Substitutions in a minibinder against an NlpC/P60 family protein

The target is an NlpC/P60 family protein from Comamonadaceae.

Target sequence: MGMDEMLRRAQAYVGLPYLDGEFDCADLAVKVQWELWDRLVTLPLHRRRPMGARGQAAQIRALRDELADRIEAPQTGCGVLLLTADDAGAELWHIGTVFQSAGETWVLHNSHALGSAHLQRLADLRRRGMRVEGFYQWREAL

Starting binder sequence: MTNVEIAEILQERAEKALGKPGGPKIYDIISTLLKMAKEADTEAEKKKLQRFIREAAKELKEVLR

A model of the two together, with the target as the first chain:
């Protein structure tokens, strides 16, 4: 499947609402892996996810190595972990899905700050203060 | 039985496995499949989910053994 076609399919997710407690950045990542690549990725259901940024960051760190393998360079279909800070300076962890097209790295992510799913260039996200923690190839859950 | 009905039964059983090695993982897998089963709207997706639900049931049986 061509890279331009995958980027076009990524556009279909743009505008899906961020619904706190129902459909966040992790839910979009799971949905996209399932629908585009038939890959079952599991993250804890919202009932088991900690409330608050610090708890969520700790959970992501603890599960990261169980659920994915770190890779050196971005590839279409890999996950990306992004770091930013809230108003209190606490580190916020954010999950996106990478799409490579025409020498550009694009990230599909469901943004709490923007209220919905967006497809943005990684370079633009960096300019807005997000830092790449790493790129990850998801392991299939079964 | 439907995929939803099977996955609900499996989730109930998986709650009993939460204290065992692998229990939280299989519980999360089954819970994810249940959510997907509730949202599935094509026969192709339902057949794919059926296969994954069967695999999850086998894994749960091993965790409960």
């Amino acid at each position: 499947m061509g890279m331009d076609e995958m980027l076009r399919r990524a556009q279909a997710y743009v505008g899906l609402p961020y619904l706190d407690g129902e459909f966040d950045c992790a839910d979009l990542a799971v949905k996209v892996q399932w629908e585009l690549w038939d890959r079952l990725v599991t993250l804890p259901l919202h009932r088991r996810r900690p409330m608050g940024a610090r708890g969520q960051a700790a959970q992501i760190r603890a599960l990261r190595d169980e659920l994915a393998d770190r890779i050196e360079a971005p590839q279409t279909g890999c996950g990306v972990l992004l770091l930013t800070a809230d108003d209190a300076g606490a580190e916020l962890w954010h999950i996106g899905t990478v799409f490579q097209s025409a020498g550009e790295t694009w990230v599909l992510h469901n943004s709490h700050a923007l209220g919905s799913a967006h497809l943005q260039r990684l370079a633009d996200l960096r300019r807005r203060g997000m830092r790449v923690e790493g790129f990850y190839q998801w392991r299939e859950a079964l | 039985m439907t995929n939803v009905e099977i996955a609900e039964i499996l989730q109930e059983r998986a709650e009993k496995a939460l204290g065992k090695p692998g229990g939280p993982k299989i519980y999360d897998i089954i819970s994810t499949l249940l959510k997907m089963a509730k949202e599935a709207d094509t026969e192709a997706e339902k057949k794919k989910l059926q296969r994954f639900i069967r695999e999850a049931a086998k894994e749960l049986k091993e965790v409960l053994r």

All structures and binding changes here are computed predictions, unconfirmed by experiment.

The first candidate carries I29L, in the binder's second helix, and predicted affinity falls as a result. The original isoleucine rests against the target's T42, A141 and L142. Leucine is just as hydrophobic but branches differently, and the variant has no reliably modelled binding position, so shape may matter here.

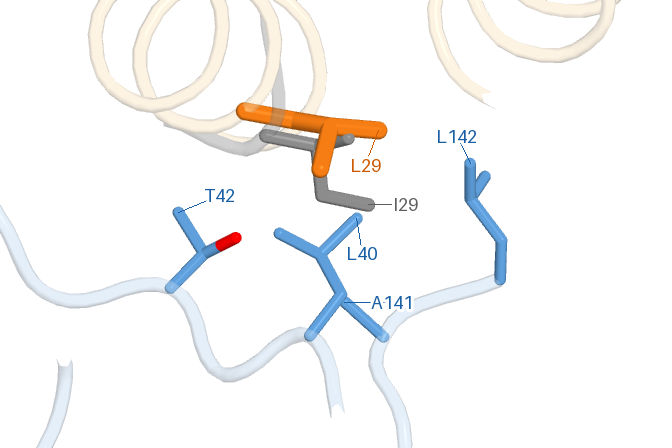
I29L beside target L40, T42, A141 and L142, with the old side chain gray, the new one orange and target residues blue. The close-ups each come from a single predicted structure, whose polar contacts are dashed; the text follows the consensus of the predictions, so the two can differ.

With E45V, in the binder's third helix, the predicted grip is about as tight as before. Glutamate hydrogen-bonds to target W34, whereas valine only grazes it. That bond appears dispensable in this setting, but nothing is gained, and the starting design remains the current lead.

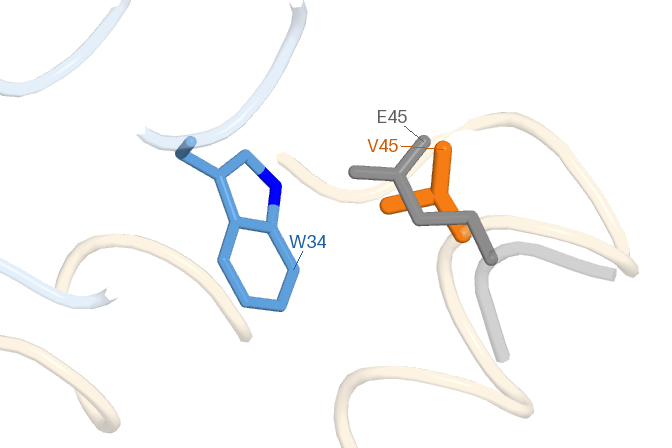
E45V beside target W34.

The K48M candidate should bind far less avidly than the current lead. This third-helix lysine lies against target W34 and forms a salt bridge with target D38. Methionine offers a similarly long chain without the charge, and the complex becomes uncertain, suggesting that the charge matters.

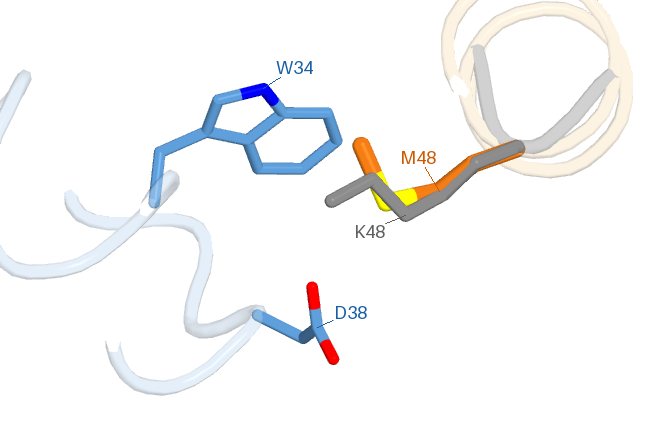
K48M, overlaid on the earlier design's pose, with target W34 and D38.

For I29Q, the predicted change in binding is a decrease. Glutamine brings a polar amide to where isoleucine meets the largely nonpolar target patch of T42, A141 and L142. That may be a poor match, though no dependable pose emerges to show it.

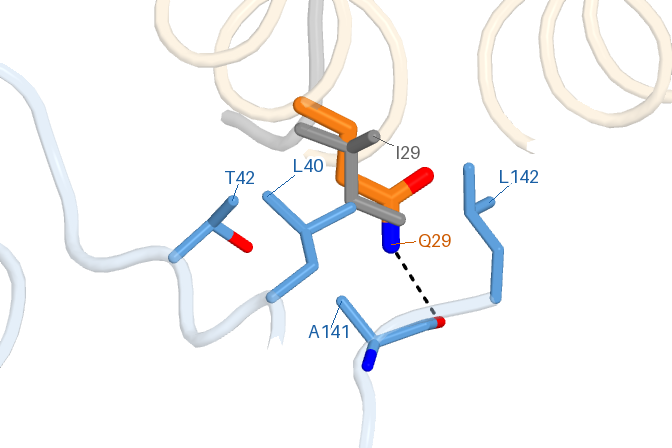
I29Q with target L40, T42, A141 and L142.

As a result of I29A, predicted affinity rises, and this candidate becomes the current lead. Alanine gives up isoleucine's packing and only brushes target L40, T42 and A141. Elsewhere, binder T32 now meets target L40, binder L33 meets target W34, and binder K48 hydrogen-bonds to that tryptophan's backbone, while binder M36 leaves target L40. A smaller side chain plausibly lets the helices settle into a better fit.

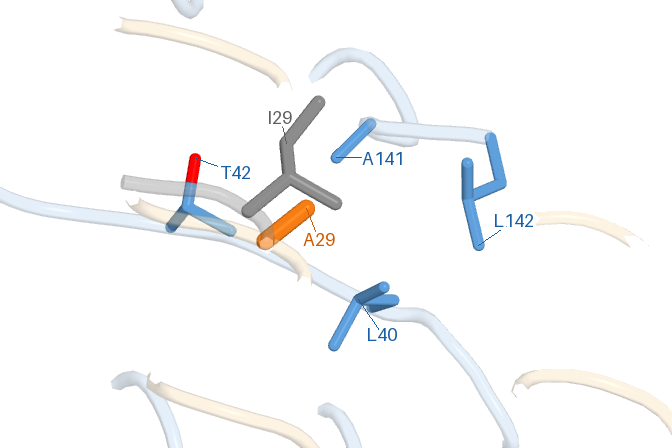
I29A with target L40, T42, A141 and L142.

The M36R candidate's modelled grip is far looser than that of the new lead. Methionine, on the second helix, nestles against target V30 and W34. Arginine would bring a charge onto this hydrophobic surface, which may be why the variant cannot be placed with confidence.

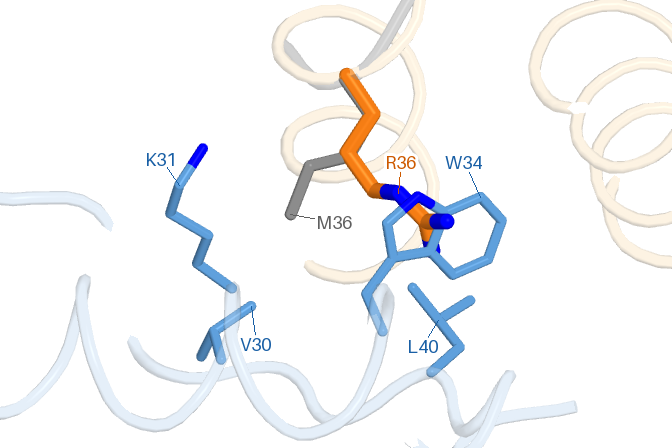
M36R, overlaid on the earlier design's pose, with target V30, K31, W34 and L40.

The M36Q candidate should bind much less avidly than the current lead. Glutamine is neutral and close to methionine in size, yet it too leaves the pose unresolved. Together, the two substitutions suggest that target V30 and W34 need a nonpolar partner.

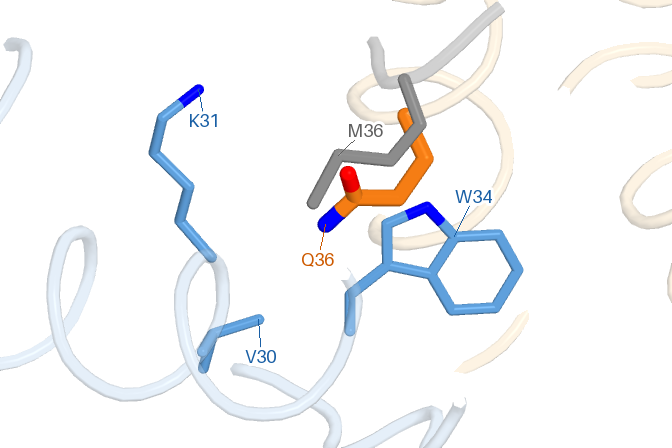
M36Q with target V30, K31 and W34.

For E45V, now made alongside the retained I29A, the computed change is a large decrease in binding. Here glutamate both hydrogen-bonds to target W34 and lies against it, while valine hardly reaches it. Binder L33 also loses target W34, and binder A56 loses target L142. A substitution that is neutral in one background can thus be costly in another.

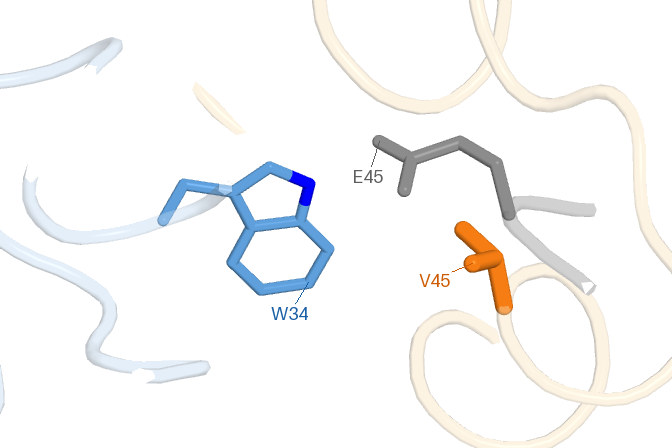
E45V next to target W34.

As a result of Y27T, in the second helix, predicted affinity drops. The tyrosine leans on target L45 and hydrogen-bonds to target R47. Threonine, probably too short to span the gap, keeps no lasting contact, and binder L33 loses its packing against target W34.

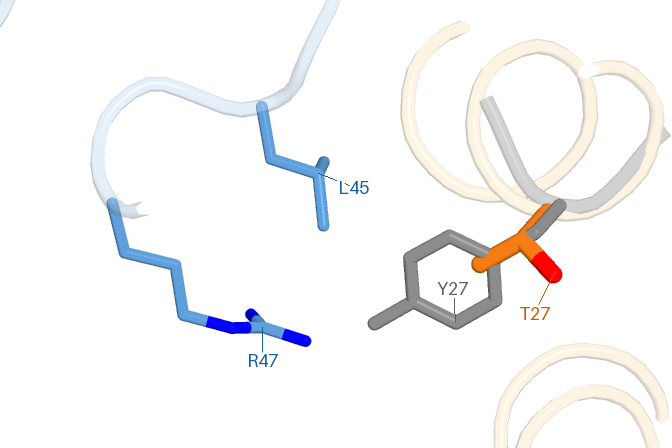
Y27T with target L45 and R47.

The L33N candidate's grip is predicted to be far looser. This second-helix leucine touches both W34 and L40 on the target. Asparagine yields no trustworthy pose, perhaps because burying its amide between these side chains sacrifices hydrogen bonds to water.

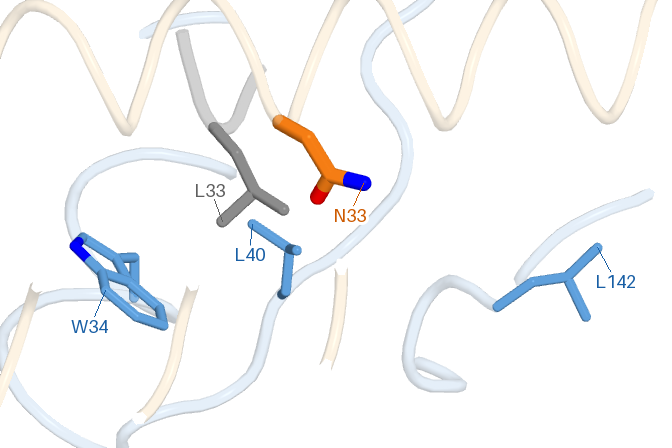
L33N with target W34, L40 and L142.

The K48M candidate, this time built on I29A, should bind far less avidly than the current lead. Lysine's amino group now serves both the salt bridge to target D38 and the hydrogen bond to the backbone of target W34. Methionine can replace neither, and the complex is again uncertain.

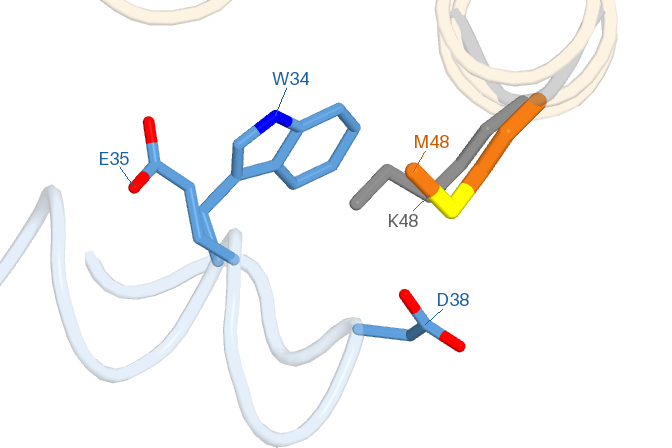
K48M, overlaid on the earlier design's pose, with target W34, E35 and D38.

For K48I, the prediction is a large decrease in binding. Isoleucine is branched, shorter and uncharged, and no convincing arrangement is found. Hydrophobic bulk apparently cannot stand in for lysine's polar links to target W34 and D38.

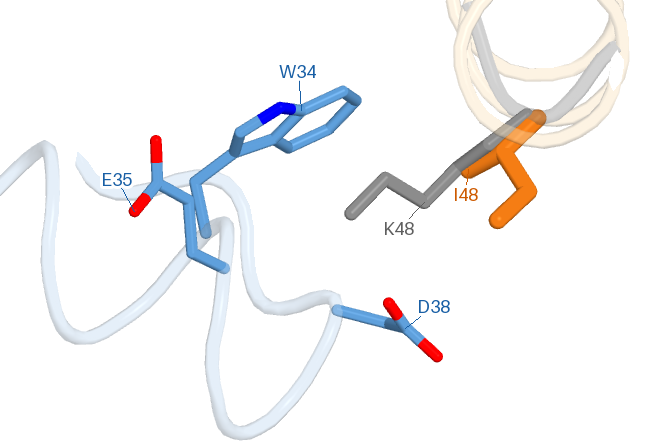
K48I, overlaid on the earlier design's pose, with target W34, E35 and D38.

As a result of F52M, in the third helix, predicted affinity is essentially neither gained nor lost. Methionine covers the same target residues as phenylalanine, namely W34, L40 and L142, so an aromatic ring seems optional. Binder A29 picks up target L142 as binder A56 loses it, and binder L33 parts from target W34. The current lead keeps F52.

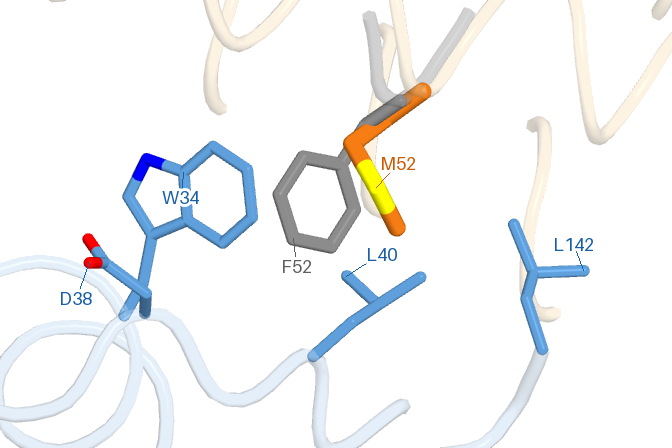
F52M with target W34, D38, L40 and L142.

The I26H candidate's modelled grip is much looser than before. This second-helix isoleucine only skims target L142, and the variant has no reliable pose, so the contacts do not explain the loss. Histidine might disturb the binder's own packing.

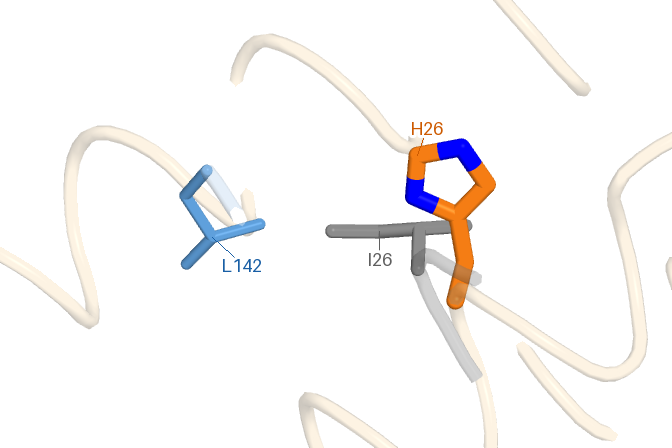
I26H beside target L142.

The K48Q candidate should bind far less avidly than the current lead. Glutamine could in principle donate a hydrogen bond to the backbone of target W34, but it cannot form a salt bridge with target D38, and its placement is uncertain. All three replacements for this lysine remove the positive charge, the likeliest common cause.

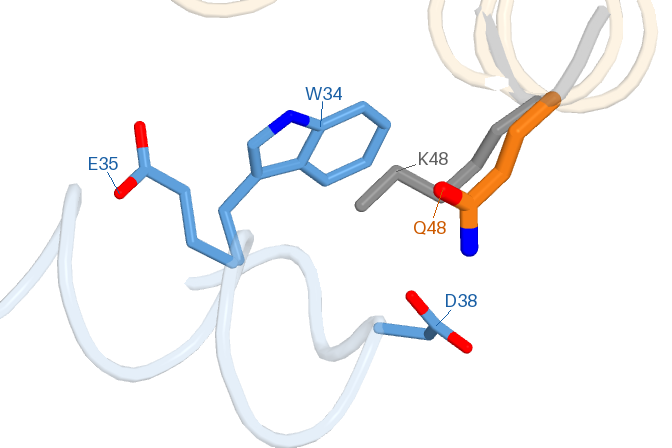
K48Q, overlaid on the earlier design's pose, with target W34, E35 and D38.

For L64E, near the end of the third helix, the predicted change is a large increase in binding, and it joins I29A in the current lead. Neither leucine nor glutamate makes a persistent target contact. Binder E39 comes near the like-charged target E35 and binder A56 loses target L142, neither of which explains the gain. Glutamate may simply suit this part of the binder better, but that is conjecture.

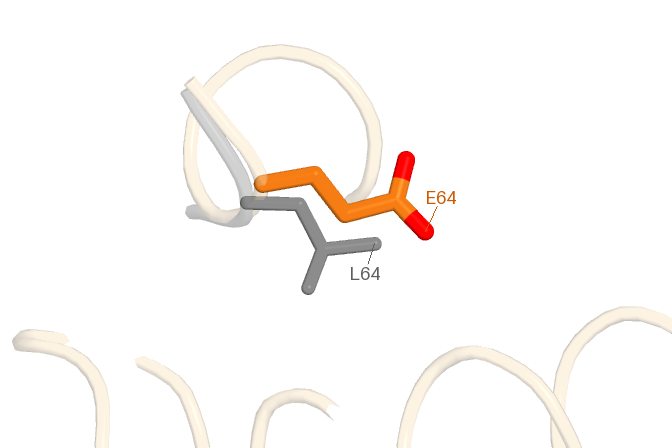
L64E, with no target residue near enough to be drawn.

As a result of A29L, predicted affinity falls sharply. Leucine presses against target L40, T42 and L142, which alanine only brushes, and binder F52 gains contact with target L142. However, binder L33 and E45 lose their packing against target W34, and binder K48 loses its hydrogen bond to that residue's backbone. Bulk at position 29 seems to buy local contact at the expense of the fit around the tryptophan.

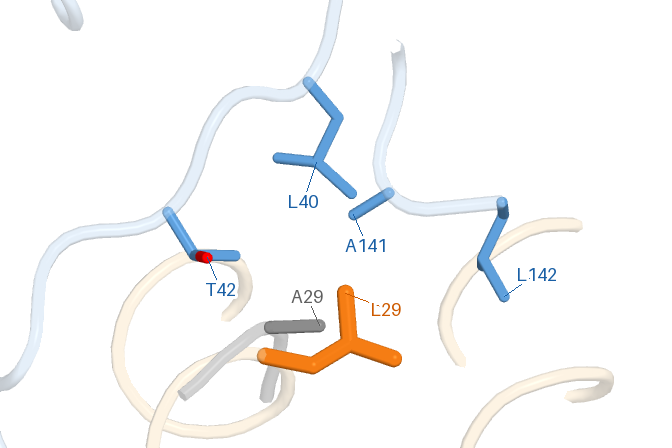
A29L with target L40, T42, A141 and L142.

The best design overall carries I29A and L64E. Its interface is modelled with confidence, and it is predicted to bind far better than the starting design.

Final binder sequence: MTNVEIAEILQERAEKALGKPGGPKIYDAISTLLKMAKEADTEAEKKKLQRFIREAAKELKEVER

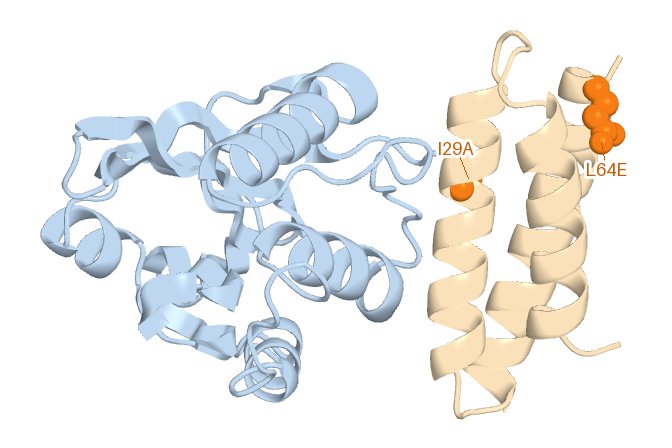
The whole final complex, with the target pale blue, the binder pale orange and the substituted side chains A29 and E64 as orange spheres.

The predictions favor a binder whose second and third helices surround target W34 and cover the neighbouring V30 and L40. Binder L33, M36, L49 and F52 supply the hydrophobic surface, with methionine tolerated at 52 and position 49 untested. Beside them, the models favor lysine at binder position 48, pairing with target D38, and glutamate at 45, hydrogen-bonding to target W34. Binder Y27 extends the interface to target L45 and H46 in the final model. Binder D28 hydrogen-bonds to that same loop, and binder K35 and E39 form salt bridges with target D27 and K31 respectively, though no candidate tests these three.

The predictions also favor a small alanine at binder position 29 and, for reasons the contacts leave open, isoleucine at 26 and glutamate at 64. They disfavor polar side chains at 33 or 36, loss of the positive charge at 48, short replacements at 27 or, once A29 is present, at 45, and bulk at 29, even when it adds contacts of its own.